# Designing an antibody against Flammeovirga arsenate reductase

The binder covers a surface of helices and loops on arsenate reductase from Flammeovirga, where aromatic and aliphatic side chains lie among polar and acidic ones. It is an antibody Fv, numbered sequentially along each chain. Every structure and binding effect here is computed, and none is measured.

Target sequence: MTLSDENPMKTVFIYDSTSTSQVVLLAEVKTKTKVKTVVLNHSNLTVKLLNELVRKMQSGAACMLINENSPWYRCFSNDINEMSESVLIQTLTEYPSLLKTPIVVHEDEVLIDPTIEHIFDVYEDMYV

Starting binder: VH: QVQLVQSGAEVKKPGESVKVSCKASGYTFTDYSIHWVRQAPGQGLEWMGWIFLGLGITQYNEKFKGRVTITADKSTSTAYMELSSLRSEDTAVYYCARQTRSFDYWGQGTTVTVSS VL: DIQMTQSPSSLSASVGDRVTITCKASQNINSELAWYQQKPGKAPKLLISSVSTLQSGVPSRFSGSGSGTDFTLTISSLQPEDFATYFCQQSYGPPSTFGQGTKVEIK

Modelled complex:
Amino acid sequence: MTLSDENPMKTVFIYDSTSTSQVVLLAEVKTKTKVKTVVLNHSNLTVKLLNELVRKMQSGAACMLINENSPWYRCFSNDINEMSESVLIQTLTEYPSLLKTPIVVHEDEVLIDPTIEHIFDVYEDMYV
Amino acid sequence: QVQLVQSGAEVKKPGESVKVSCKASGYTFTDYSIHWVRQAPGQGLEWMGWIFLGLGITQYNEKFKGRVTITADKSTSTAYMELSSLRSEDTAVYYCARQTRSFDYWGQGTTVTVSS
Amino acid sequence: DIQMTQSPSSLSASVGDRVTITCKASQNINSELAWYQQKPGKAPKLLISSVSTLQSGVPSRFSGSGSGTDFTLTISSLQPEDFATYFCQQSYGPPSTFGQGTKVEIK
Repeated sequence: MTLSDENPMKTVFIYDSTSTSQVVLLAEVKTKTKVKTVVLNHSNLTVKLLNELVRKMQSGAACMLINENSPWYRCFSNDINEMSESVLIQTLTEYPSLLKTPIVVHEDEVLIDPTIEHIFDVYEDMYV
Repeated sequence: QVQLVQSGAEVKKPGESVKVSCKASGYTFTDYSIHWVRQAPGQGLEWMGWIFLGLGITQYNEKFKGRVTITADKSTSTAYMELSSLRSEDTAVYYCARQTRSFDYWGQGTTVTVSS
Repeated sequence: DIQMTQSPSSLSASVGDRVTITCKASQNINSELAWYQQKPGKAPKLLISSVSTLQSGVPSRFSGSGSGTDFTLTISSLQPEDFATYFCQQSYGPPSTFGQGTKVEIK
């Protein structure tokens, strides 16, 4: 599965289904657009998806994908800012809890842990 | 085809050390972590630690911290586990395993016997 | 450390039976759970990753389910080659830990 394979114009929502706040946010996003959902630690969180996500990030910004609250974070914390893209993909593949959630992907925009207001701004651009 | 081939059985006395090797083939060695797991006779599986080869990071189960050292030689695609200050309760089969999302390939096991 | 408790510790079943093995985590492990099969004298073999993702080459009679703290391995129709010990494993947090195992014996 990839961010663009099935529906390049739809919103992709990557989230932790055990987080009440993220489930609520997903419900709100669904009121505005059709959403493809990716649940953390589900089979659709693939290496291909992670590669596409990393490629959409600005150079040097991919470390923003790392969840500092993961139980595995302390193993990597001294090296986060120096990870190559391939090492980052390995890390997130082996320990999905290291991926910061929620992530909202709309076209070429990646919103990491966005506020409702930030998401709303993105969707206002969609209604024109 | 992915293979992990371990060194042969060892017989040791208490207080000695053992170093088990795990030679990987059939994939890019540095793309996957290697874990070490042991199994005492008639017992379950016990995680000892791992090496994240992309960065050379190690972490050990606190039960073994201070006695276990995990290393790798990237030029030979070989991981090593060394257990020092051996005790009779360290008698077990020691496995290496490759991690993707889970431990998808395992070595054949190395029997270490510690007896006085 | 996250403790993984399996039940039953052993069972006997006939060929064709539906077999269910449970695994309970001492805390939420966020679906980071795997199942392994181990035959006597052999290394463990990965059956299922991420609760329910069947590994390539594993027969479809094996399935996994569960969430949070409670997880299940099911063998829908037990075969003679399924005689083995089965282990669950969490990878949510270090140290990674295994259940104590469930021995399945075939009459």

Each design is compared with the working design, the best so far.

## Design 1

Q: Do heavy-chain T to H at position 100 and light-chain N to R at 30, S to T at 52 and G to A at 93 give better predicted affinity than the start?

A: Yes, better, and this becomes the working design. Light-chain R30 trades a backbone hydrogen bond to target N41 for a salt bridge with D16, while light-chain A93 settles against target P71. The other substituted residues make no lasting contact. Charge pairing and closer packing may help, but neither is tested alone.

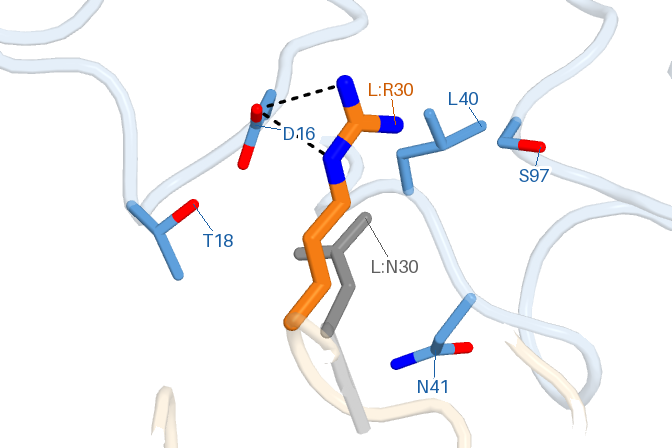
Light-chain N to R at 30 near target D16 and N41, with the old side chain gray, the new one orange and target residues blue. Here and below, any dashes link polar atoms that lie close in one sampled model; the text counts only contacts that most of the models share.

## Design 2

Q: Is the variant with heavy-chain I to V at position 57 and light-chain Y to Q at 92, A to G at 93 and P to S at 94 worse at binding?

A: Yes, it is predicted to be far worse, with no reliable placement on the target. Heavy-chain I57 had covered target F76, and the light-chain stretch, in CDR-L3, had gripped P71 and W72. Smaller or more polar side chains may fit this hydrophobic patch poorly.

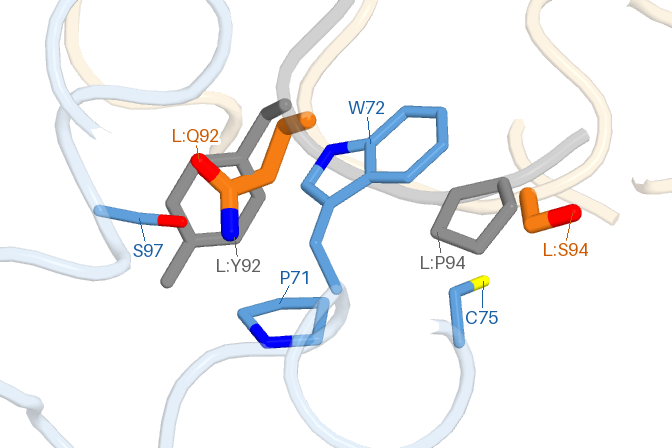
Light-chain Y to Q at 92 and P to S at 94, overlaid on the earlier pose near target P71 and W72.

## Design 3

Q: What do heavy-chain R to K at position 101 and light-chain R to I at 30 and P to F at 94 do to affinity?

A: They reduce predicted affinity sharply, leaving the binding mode uncertain. Lysine keeps the charge of heavy-chain R101, which lay against target H42. Isoleucine cannot form the salt bridge to target D16, however, and phenylalanine lacks proline's backbone constraint.

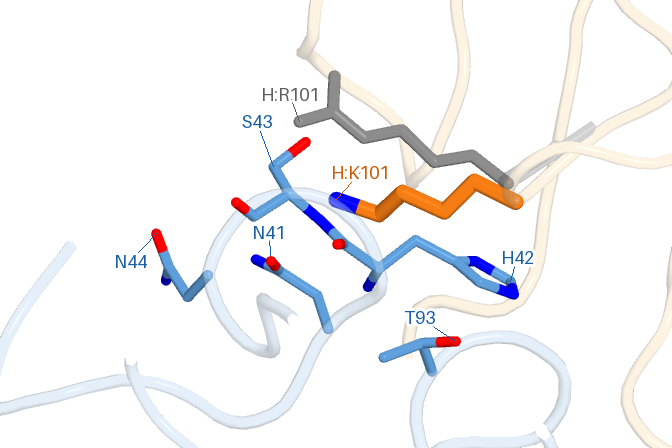
Heavy-chain R to K at 101, overlaid on the earlier pose near target H42.

## Design 4

Q: True or false: heavy-chain I to Q at position 57 and R to F at 101, with light-chain E to V at 32 and P to V at 94, would boost affinity.

A: False; predicted affinity falls steeply, and no dependable complex emerges. The original residues touched target F76, H42, P96, P71 and W72, so the disturbance spans too much of the interface to trace.

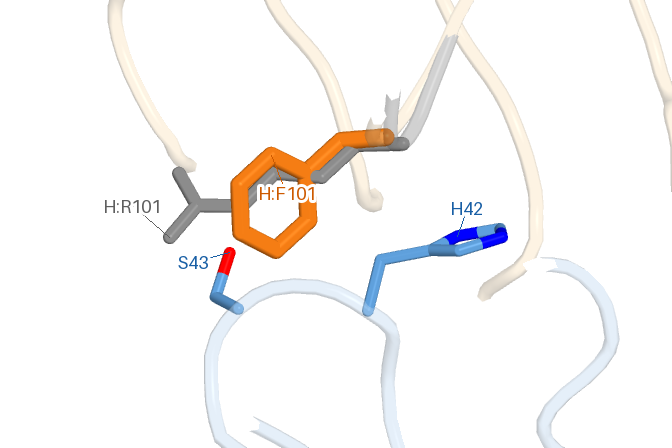
Heavy-chain R to F at 101, overlaid on the earlier pose near target H42 and S43.

## Design 5

Q: Would heavy-chain I to V at position 57 and Q to L at 99, with light-chain R to Y at 30 and P to T at 94, be expected to raise or lower binding?

A: Lower it greatly, most likely, and the docking is unresolved. Leucine's side chain cannot replace the hydrogen bonds from heavy-chain Q99 to target E94 and Y95, and tyrosine offers target D16 no positive charge.

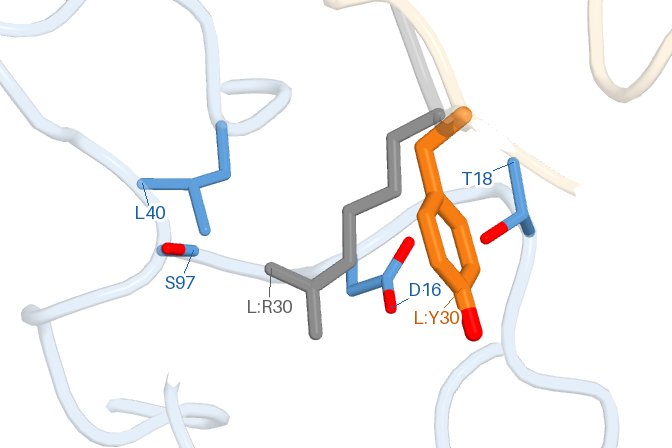
Light-chain R to Y at 30, overlaid on the earlier pose near target D16 and T18.

## Design 6

Q: Give a verdict on heavy-chain F to S at position 52 and Q to Y at 99, with light-chain P to I at 94: tighter, looser or the same?

A: Much looser, by prediction, with no trustworthy orientation. Heavy-chain F52 had rested on target F76 and the helix from V87 to E94. Serine covers less surface, but the accompanying substitutions could equally be responsible.

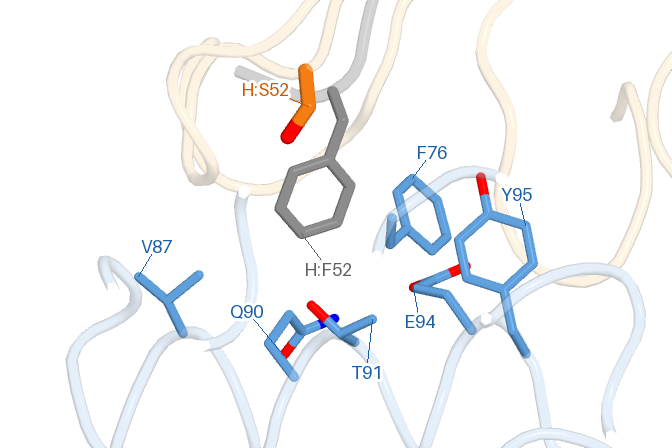
Heavy-chain F to S at 52 near target F76, V87 and T91.

## Design 7

Q: Do heavy-chain G to S at position 54 and light-chain S to V at 49 and P to D at 94 give better affinity?

A: No, far poorer predicted affinity, without a convincing fit. Heavy-chain G54 only grazed the target, and light-chain S49, in the framework, had no lasting contact. Suspicion therefore falls on replacing light-chain P94 with a charge beside target P71 and W72.

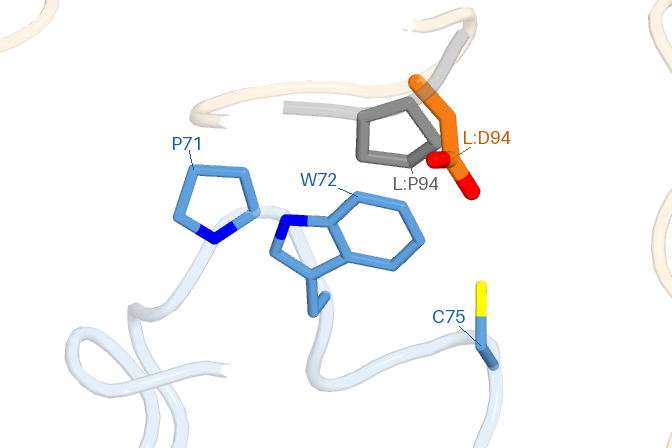
Light-chain P to D at 94, overlaid on the earlier pose near target P71 and W72.

## Design 8

Q: Is the variant with heavy-chain D to Y at position 31 and Q to N at 99, plus light-chain S to F at 91 and P to Y at 94, worse at binding?

A: Yes, far worse in the model, which cannot place it reliably. Heavy-chain D31 and light-chain S91 bonded to target Q90 and W72 through backbone atoms, which other residues could supply. The shorter asparagine and the missing proline seem likelier causes.

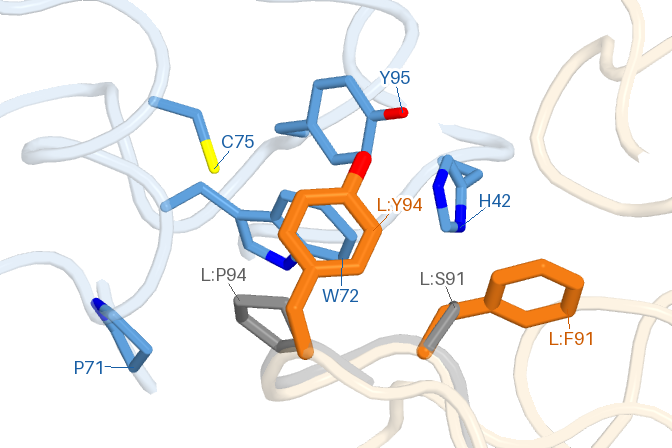
Light-chain P to Y at 94 and S to F at 91, overlaid on the earlier pose near target P71 and W72.

## Design 9

Q: What do heavy-chain R to E at position 101 and light-chain S to I at 50, Y to F at 92 and A to F at 93 do to affinity?

A: They reduce predicted affinity greatly. Both phenylalanines preserve their predecessors' contacts around target P71, and heavy-chain E101 still touches target H42. Light-chain I50 packs against H42 where serine hydrogen-bonded to its backbone, and heavy-chain Q99 loses its bond to target E94's backbone. These modest shifts do not explain so large a drop.

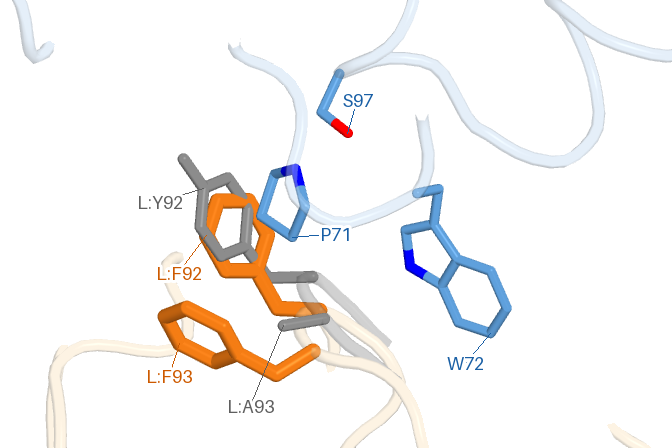
Light-chain Y to F at 92 and A to F at 93 near target P71, W72 and S97.

## Design 10

Q: True or false: heavy-chain R to M at position 101, with light-chain S to R at 91, Y to S at 92 and P to T at 94, would boost affinity.

A: False; computed affinity drops heavily, and the arrangement is uncertain. The light-chain residues had held target P71, W72 and S97. Removing both the tyrosine and proline rings plausibly undoes that fit.

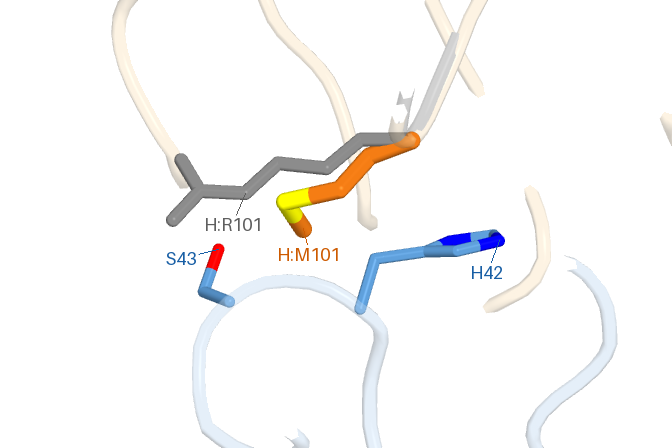
Heavy-chain R to M at 101, overlaid on the earlier pose near target H42 and S43.

## Design 11

Q: Would heavy-chain F to N at position 52 and R to H at 101, with light-chain N to V at 28, be expected to raise or lower binding?

A: Lower it, most likely. Heavy-chain N52 only brushes target F76, giving up broad packing, and light-chain V28 loses a faint contact with target T18. Heavy-chain H101 stays against target H42 and adds a backbone bond to E94. No single substitution can be blamed.

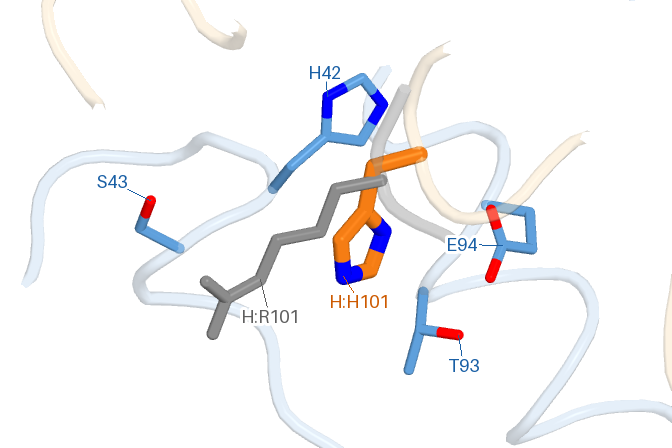
Heavy-chain R to H at 101 near target H42 and E94.

## Design 12

Q: Give a verdict on heavy-chain S to D at position 33: tighter, looser or the same?

A: Tighter, by prediction, and the substitution is kept. In CDR-H1, serine bonded to target E94, whereas aspartate bonds to Y95, and heavy-chain H100 now engages E94. A carboxylate is a good acceptor for a tyrosine hydroxyl, which may explain the gain despite some lost contact with target V87 and Q90.

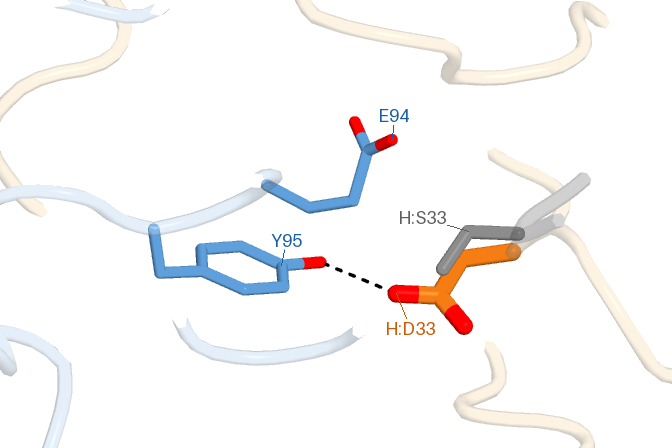
Heavy-chain S to D at 33 near target E94 and Y95.

## Design 13

Q: Do heavy-chain G to I at position 54, R to G at 101 and F to L at 103, with light-chain S to Y at 91, give better affinity?

A: Yes, better predicted affinity, and all carry forward. Heavy-chain I54 reaches target V87, a hydrophobic match glycine could not make. Heavy-chain G101 retains the backbone bonds arginine had by now formed to target H42 and E94, while heavy-chain H100 takes over packing on H42. Light-chain Y91 keeps the backbone bond to target W72, and heavy-chain L103 stays off the target. The credit cannot be divided.

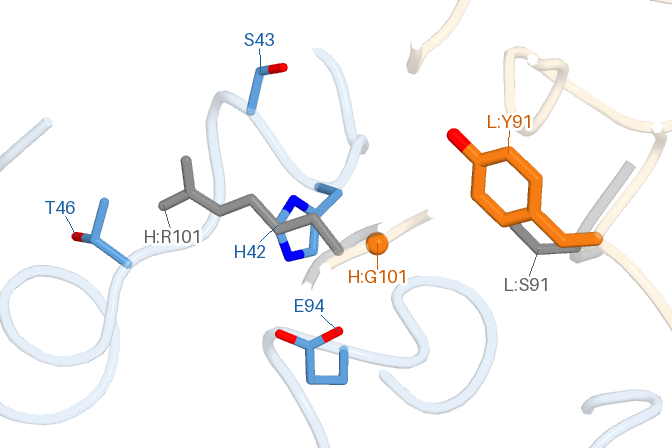
Heavy-chain R to G at 101 and light-chain S to Y at 91 near target H42 and E94.

## Design 14

Q: Is the variant with heavy-chain G to R at position 101 and light-chain R to Y at 30, Y to Q at 92 and P to T at 94 worse at binding?

A: Yes, predicted binding is far worse, with no settled geometry. Arginine served at heavy-chain 101 earlier, so the likelier causes are losing the charge facing target D16 and the rings against P71.

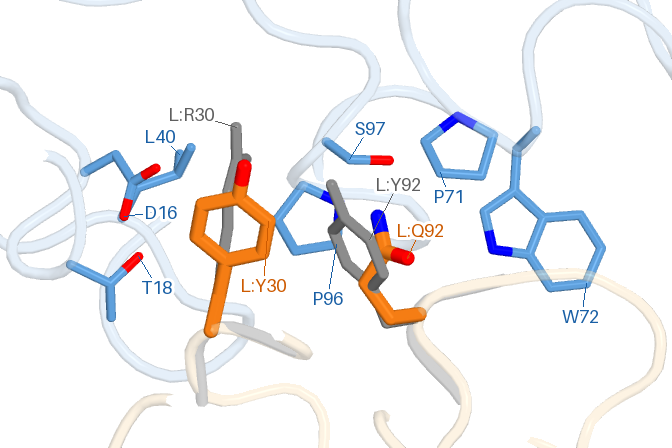
Light-chain Y to Q at 92 and R to Y at 30, overlaid on the earlier pose near target D16, P71 and S97.

## Design 15

Q: What do heavy-chain I to M at position 34 and F to Q at 52, with light-chain V to A at 51, do to affinity?

A: They raise predicted affinity and join the working design. Heavy-chain Q52 only skims target F76, V87 and T91, where phenylalanine had most recently packed against F76 and M83. The other substitutions lie off the interface. Contacts do not explain the gain, but an aromatic at heavy-chain 52 appears dispensable here.

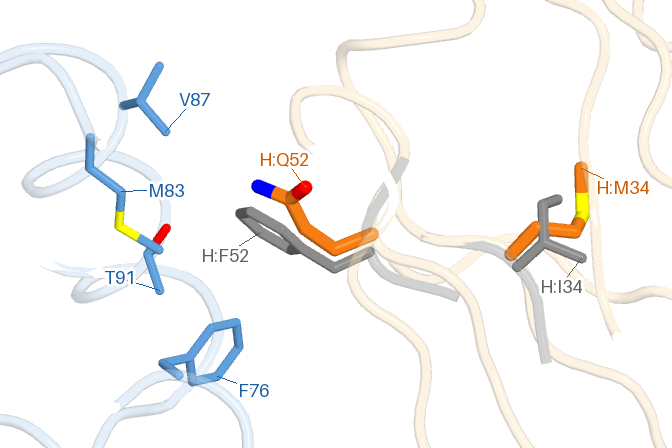
Heavy-chain F to Q at 52 and I to M at 34, with target F76, M83, V87 and T91.

## Design 16

Q: True or false: light-chain N to Y at position 28 would boost affinity.

A: False; predicted affinity goes far down. Both residues hydrogen-bond to target T18, but heavy-chain W50, Q99 and G101 lose contacts with target Y95, E94 and H42 respectively. The larger ring in CDR-L1 may shift the whole binder.

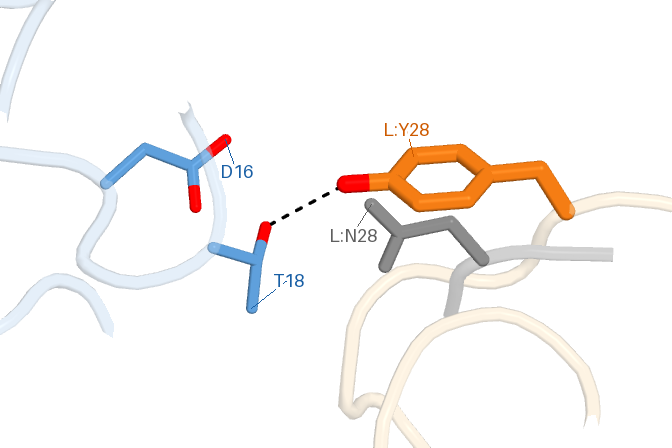
Light-chain N to Y at 28 near target D16 and T18.

## What this target wants

Design 15 is the best overall, with a confidently modelled interface and far better predicted binding than the start.

Final binder: VH: QVQLVQSGAEVKKPGESVKVSCKASGYTFTDYDMHWVRQAPGQGLEWMGWIQLILGITQYNEKFKGRVTITADKSTSTAYMELSSLRSEDTAVYYCARQHGSLDYWGQGTTVTVSS VL: DIQMTQSPSSLSASVGDRVTITCKASQNIRSELAWYQQKPGKAPKLLISSATTLQSGVPSRFSGSGSGTDFTLTISSLQPEDFATYFCQQYYAPPSTFGQGTKVEIK

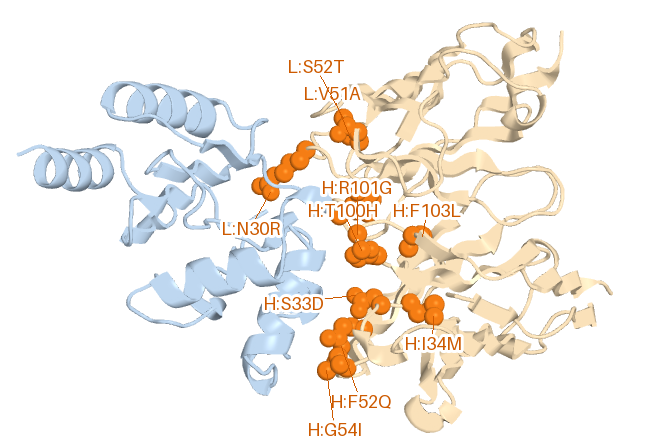
The final complex, with the target pale blue, the binder pale orange and side chains changed from the start as orange spheres.

The predictions favor hydrophobic side chains at heavy-chain W50, I54, L55 and I57, covering target W72, F76, M83 and V87. Around target E94 and Y95 they favor hydrogen-bonding partners, namely heavy-chain Q99 and D33, the latter being the only gain shown in isolation. Heavy-chain H100 packs against target H42, while position 101 needs little beyond its backbone.

On the light chain, they favor positive R30 opposite target D16, and Y92, small A93 and rigid P94 around target P71 and W72. Every design replacing light-chain P94 loses a reliable fit, although each also carries other substitutions. The predictions argue for keeping that proline and avoiding tyrosine at light-chain 28, where the smaller asparagine fares much better.